# Fitting a nanobody to chloramphenicol acetyltransferase

The surface this nanobody covered on a Cytophagales chloramphenicol acetyltransferase spanned neighbouring helices, a short strand and nearby loops, mixing hydrophobic patches with charged side chains. All structures and effects on binding described here were computed, and none was measured in an experiment.

Target sequence: MGYKYLNIEKWSRKDHFLFFSKFEEPFFGICSRVDCTKAIQTCKNNGYSFFQFYLHACLQAVNSIIDFRYRIQEGKVLVYDEIGASSTVNRPNGTFGFSYIPFERDFIQFSSQTTTILEEVRNSKELLPSGSADNVIHFSVLPWLDFTSVSHARPFSAEDSCPKITIGKVIEHNGKSSFAVSIHAHHALMDGYHIGLFVEAFQNQLDS

Starting nanobody: EVQLVESGGGLVQAGGSLRLSCVASGIILSLSAMAWYRQPPGNERDWVATIESGRPFYADSVKGRFTVSRDNAKNTLYLQMNSLEPEDTATYYCWDGDDGIWGQGTLVTVSS

This is the structural model for those sequences.
């Protein structure tokens, strides 16, 4: 298991952690928009899956910001070395399944592993083919909606601190392409500042 | 508007070949996970083949006989079906897994 405990007593956000940990609804949500024009062109030129490309870009951004690697467990804060994705996957019967997609820094290796995982989930009838884990972001795509905001169904659980990231419909206008990105995060672990860092890193990764 | 239109179905004798086509409009086919499914008469819809990031995958029942491919310039997905058997008789559907969109299907009938 690749994690360490955060020393909360020396953490600059100790008081914020204690304050927001008392909230019944501690998640906050921010919706932003990113340009995917270059990402689409890169995928067309190389034969890449666009979904896998932007999921990889998202995980690169997540893994570059330590606060996105924090998780709450039994009143303690874990810092994971690496964060993967628990992603929704469309199924042919109009439902969805969940996949666990580990992170790989090299995109080609990531894409090879992810393609195999997605194929298994698409043809499985189980909702959760792999067990639950908290070293993930919860990743979903609403390819039919150019949304302006998102809210999530969440169980009442003190243990859910995984960020929730949702990608909207690709919109093309005047030769540029973009999509909405919604980020919901546990406020005990981060603030809007960290979401701003994420959006900037994600944009940079989409353009690289 | 996103559309997938299949063609190439028909009646063929056992041992014969057919090539199915699926032309996409409103999307760039190469960016998506694309698949072929089939529904035999009176049965559930079964997976046949997928192509994603240039990698093909096949159901065991069609391995070595069927080939999935695509032509990005024509925005078209193909299913080459060789050594056809009566059990391959079905309506064949194209599916865009990323967008959750189906084509209307093309009927393949394999006679003995």

Numbering is sequential along each chain, with no antibody scheme applied. Each trial altered the current lead, initially the starting nanobody.

## Trial 1: L31R/R55I

The binder's L31, in CDR1, rested against target C43, K44 and F50, while R55, in CDR2, hydrogen-bonded to target S112. L31R/R55I was predicted to weaken binding sharply. No reliable pose emerged. Arginine may have suited the partly hydrophobic patch beside K44 poorly, and isoleucine has no side-chain hydrogen bonds to offer.

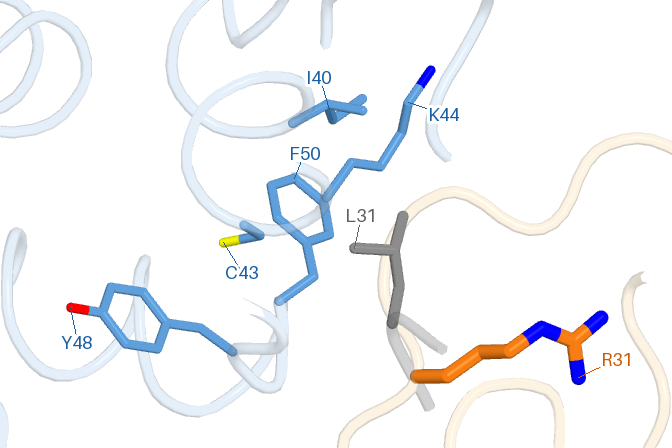
L31R overlaid on the earlier pose near C43, K44 and F50, with the old side chain gray, the new one orange and target residues blue. The close-ups each come from a single predicted structure, whose polar contacts are dashed; the description keeps to bonds found in a majority of the models.

## Trial 2: L31K/D99W

Besides its side-chain packing, binder L31 shared a backbone hydrogen bond with target F50. D99, in CDR3, bonded through its backbone to target W144. The predicted verdict on L31K/D99W was a major setback. The variant could not be placed confidently, perhaps because lysine put a charge where leucine had packed.

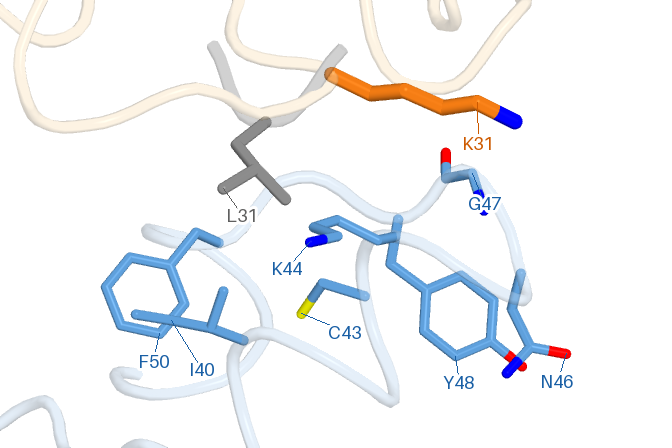
L31K overlaid on the earlier pose near target C43, K44 and F50.

## Trial 3: S30I/A33S

These CDR1 residues only grazed the target, S30 at Y48 and A33 at R122. S30I/A33S was expected to weaken the complex. I30 met target F50, but the pose shifted: binder I27 and I28 reached the target's V170–E172 stretch, while L31 lost its C43 contact and F50 hydrogen bond. The new packing apparently did not repay those losses.

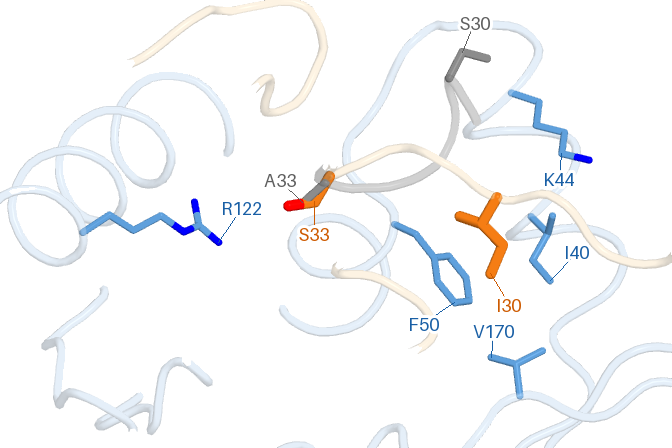
S30I/A33S near target F50, R122 and V170, with the old binder overlaid on the new pose.

## Trial 4: L31Q/E52T

This pair replaced L31, beside target F50, and CDR2's E52, which hydrogen-bonded to target Q52, touched T115 and formed a salt bridge with R122. The predicted affinity of L31Q/E52T trailed the current lead's by far. Its pose was unresolved. Glutamine is more polar than leucine and threonine cannot form a salt bridge, so either could have been costly.

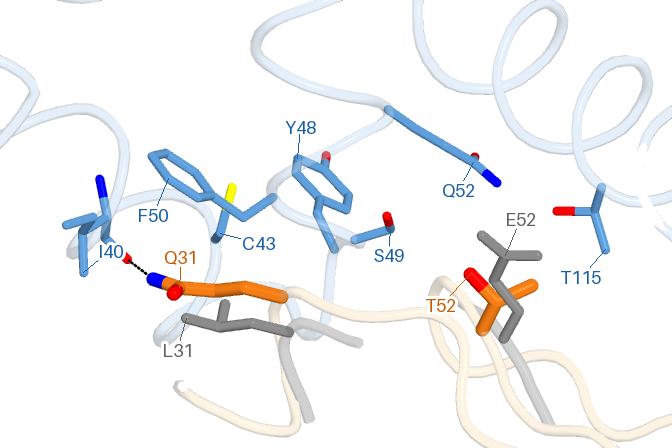
L31Q/E52T near target C43, F50, Q52 and T115.

## Trial 5: D99L/G100E

In CDR3, D99 held its backbone bond to target W144, and G100 brushed target N90. With D99L/G100E in the sequence, modelled affinity was much lower. There was no dependable pose to explain why, though losing glycine may have restricted the loop's shape.

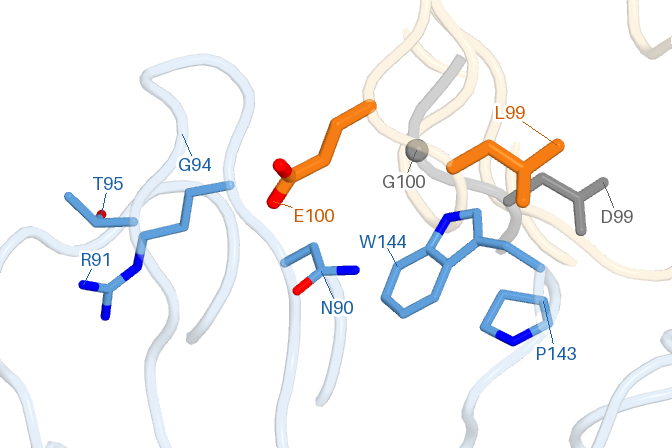
D99L/G100E near target N90, P143 and W144.

## Trial 6: L31N/D98I

Binder L31 lay against target C43 and F50, while CDR3's D98 made a backbone bond to N90 and a salt bridge with R122. L31N/D98I came out as a likely far looser binder, with no settled pose. Swapping a hydrophobic residue for a polar one, and an acid for a hydrophobic one, plausibly mismatched both sites.

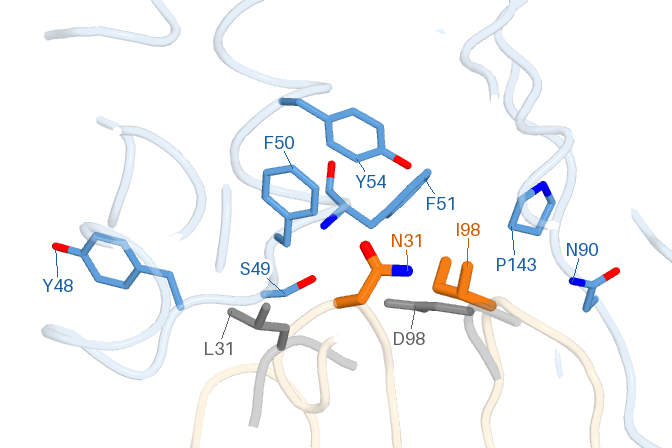
L31N/D98I near target F50, N90 and P143.

## Trial 7: S53I/D99E

CDR2's S53 hydrogen-bonded to the backbone of target S49, and D99 bonded to W144. S53I/D99E greatly weakened predicted binding. No convincing complex formed. Branched isoleucine may have crowded the space by S49, although the longer acid at 99 could also have mattered.

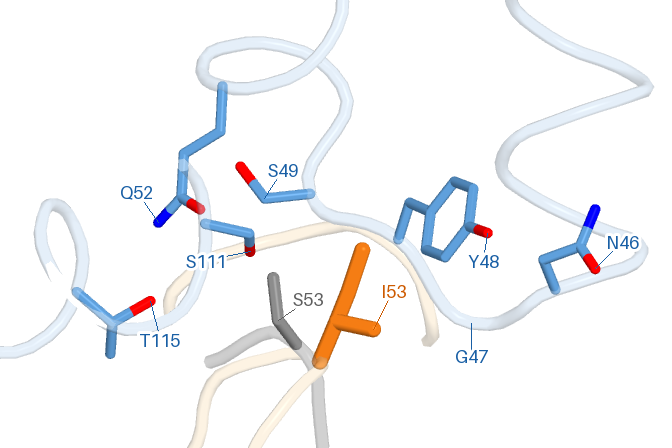
S53I overlaid on the earlier pose near target Y48, S49 and Q52.

## Trial 8: I28F/S53D

CDR1's I28 leaned on target K44, and S53 bonded to target S49. In the predictions, I28F/S53D amounted to a severe setback. The pose was again uncertain. Both replacements were larger, and aspartate may have brought an unwelcome charge close to the target's backbone.

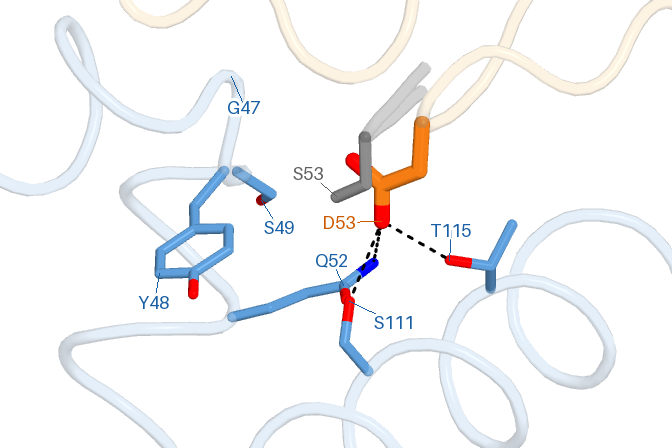
S53D near target G47, S49 and Q52.

## Trial 9: S30I/E52R

Binder S30 lightly touched target Y48, while E52 engaged Q52, T115 and R122. S30I/E52R was expected to destabilize the complex badly. It had no trustworthy pose. Reversing the charge opposite R122 probably introduced repulsion, but S30I had also appeared in a losing pair.

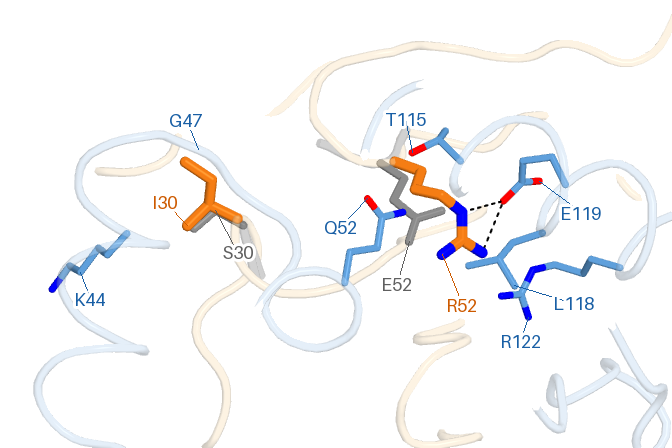
S30I/E52R near target K44, Q52 and R122.

## Trial 10: R55L/G100L

Binder R55 hydrogen-bonded to target S112, including its backbone, and G100 skimmed N90. The computed affinity of R55L/G100L fell far short of the current lead's. No pose could be trusted. Leucine could supply neither arginine's polar contacts nor glycine's flexibility, and either loss might have counted.

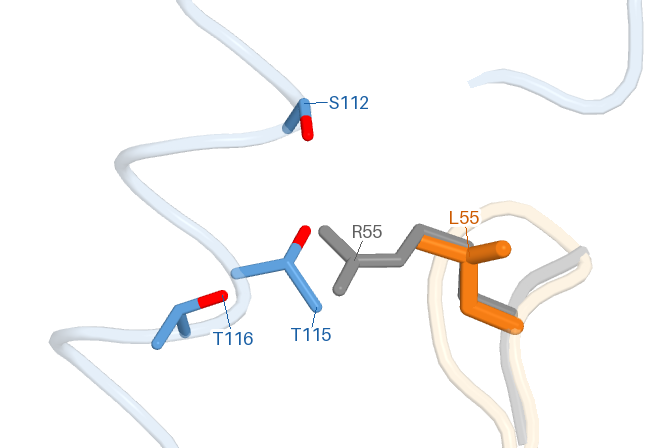
R55L near target S112, T115 and T116.

## Trial 11: G54R/F57L

In CDR2, G54 sat at the fringe of target G47, and F57 lay against T115 and E119. Once G54R/F57L was in place, predicted affinity rose, and this became the current lead.

R54 nestled against target G47 and hydrogen-bonded to the backbones of N46 and G47, while L57 kept phenylalanine's partners. Binder S53 gained contacts with Y48 and Q52, although D98 lost its salt bridge. A firmer grip on the target's loop may explain the gain, but neither change was tested alone.

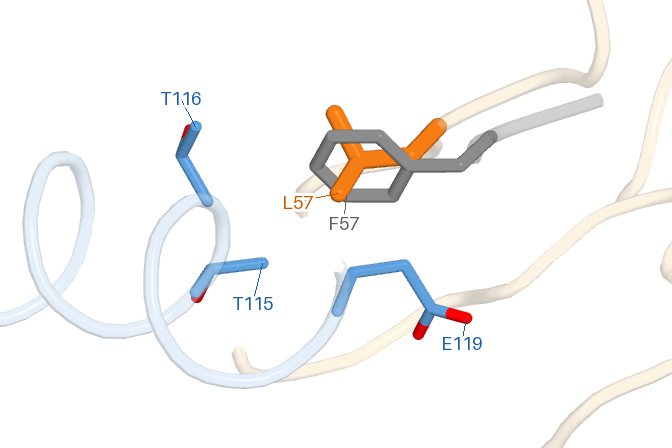
F57L near target T115, T116 and E119.

## Trial 12: R55N/D98L

Binder R55 now bonded to target S112 and touched T115, while D98 retained its backbone bond to N90. R55N/D98L was modelled as much looser than the current lead. N55 bonded to S111 and T115, L98 kept the N90 bond and reached P143, and binder L31 lost touch with K44. These contacts did not explain so large a drop.

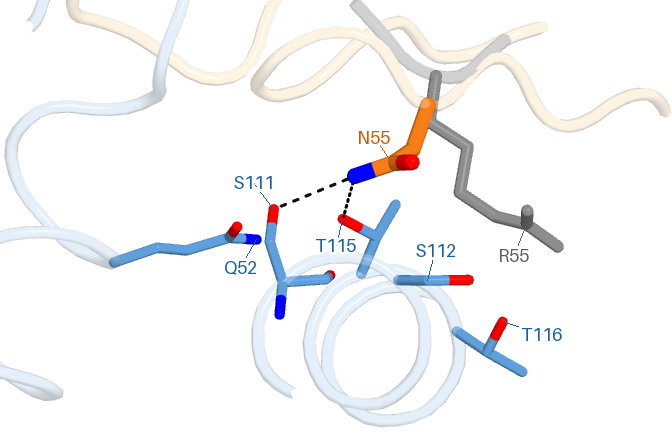
R55N near target S111, S112 and T115.

## Trial 13: I28F/R55Q

Binder I28 rested on target K44, and R55 contacted S112 and T115. I28F/R55Q was predicted to weaken binding considerably. Both new residues kept those partners, though binder S53 lost its bond to target Q52. With so much preserved, the cause remained unclear.

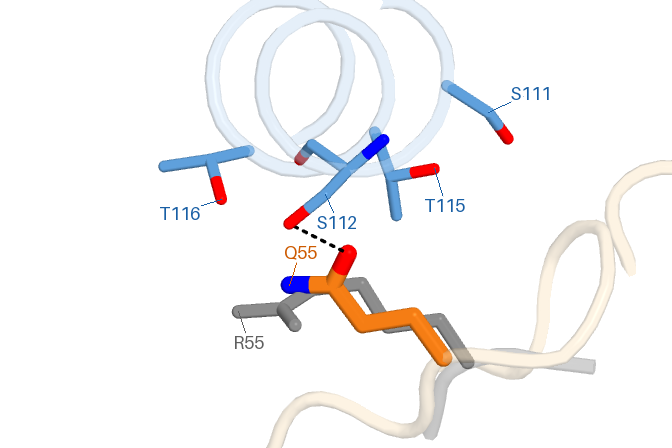
R55Q near target S111, S112 and T115.

## Trial 14: E52F/L57R

Binder E52 engaged target Q52 and R122, while L57 lay against T115 and E119. E52F/L57R proved a large computed setback. Its placement was unreliable. Phenylalanine removed the acid facing R122, and arginine, despite the nearby E119, may have replaced leucine's packing poorly.

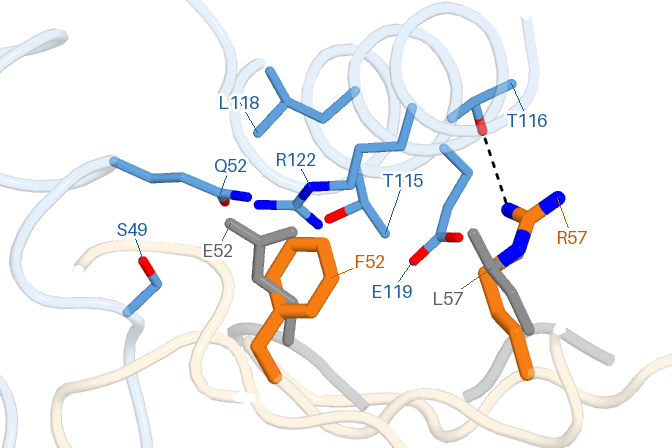
E52F/L57R near target Q52, T115, E119 and R122.

## Trial 15: S53G/D99F

Binder S53 touched target Y48 and hydrogen-bonded to S49, Q52 and S111, while D99 made its backbone bond to W144. S53G/D99F was expected to strengthen the complex, and it became the current lead.

G53 only brushed G47–S49. F99 kept the W144 bond and added packing against P143, and binder R55 gained contacts with I108 and S111. Phenylalanine against proline, or extra room at 53, may have outweighed the lost hydrogen bonds. Tryptophan and leucine at 99 had fared badly in other pairs, so hydrophobicity was no guarantee.

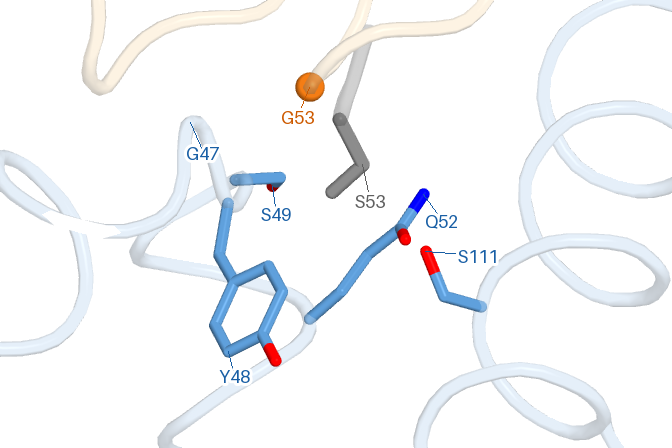
S53G near target G47, Y48, S49 and Q52.

## Trial 16: S32N/R55N

CDR1's S32 had no lasting target contact. R55 bonded to target S111 and the I108 backbone, and lay along S111, S112 and T115. The predicted affinity of S32N/R55N exceeded the current lead's, and both changes were kept.

N32 also made no steady contact, while N55 bonded to S111 and T115, as in trial 12. A compact amide may suit those hydroxyls. The opposite outcomes suggest that D98L drove the earlier loss, though S32N and the intervening changes could also account for the difference.

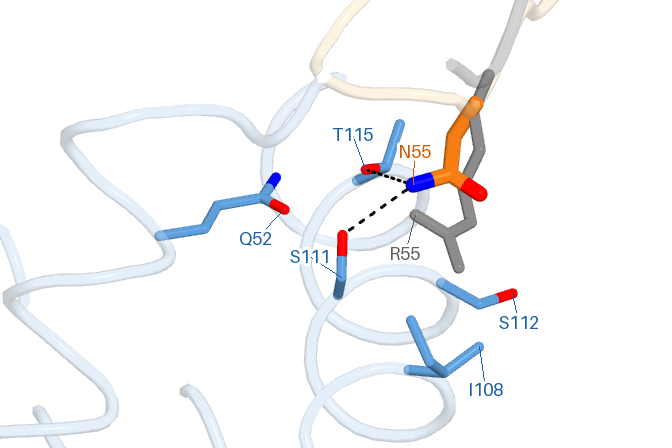
R55N near target S111, S112 and T115.

## The resulting design

The best design carried S32N/S53G/G54R/R55N/F57L/D99F. It had a confidently modelled interface and was predicted to bind far better than the start.

Final sequence: EVQLVESGGGLVQAGGSLRLSCVASGIILSLNAMAWYRQPPGNERDWVATIEGRNPLYADSVKGRFTVSRDNAKNTLYLQMNSLEPEDTATYYCWDGDFGIWGQGTLVTVSS

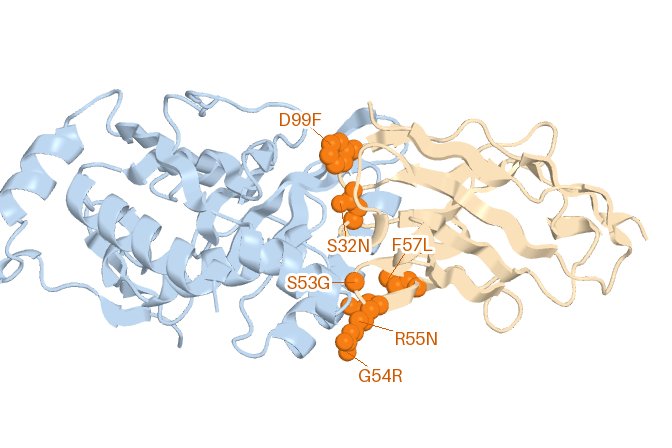
The final complex, with the target pale blue, the binder pale orange and changed side chains as orange spheres.

## What this target wants

Because every change came in a pair, these preferences are inferences. In CDR1, the predictions favored isoleucine at 28 against target K44 and leucine at 31 against C43 and F50. In CDR2, they favored glutamate at 52 facing Q52 and R122, a tiny residue at 53, arginine at 54 by the N46–G47 backbone, asparagine at 55 by S111 and T115, and leucine at 57 against T115 and E119.

In CDR3, they favored phenylalanine at 99 against P143 and W144, with backbone bonds from G97 and D98 to N90. Untested binder residues also carried the interface: aromatic Y37, W95 and W102 around target P92, and hydrogen-bonding W47 and T50 at E119.

The predictions argued against polar or charged residues at 31, losing the acid at 52, enlarging 53, and aliphatic side chains at 55 or 98. Designs with F28, I30 or a replacement for G100 also consistently fell behind.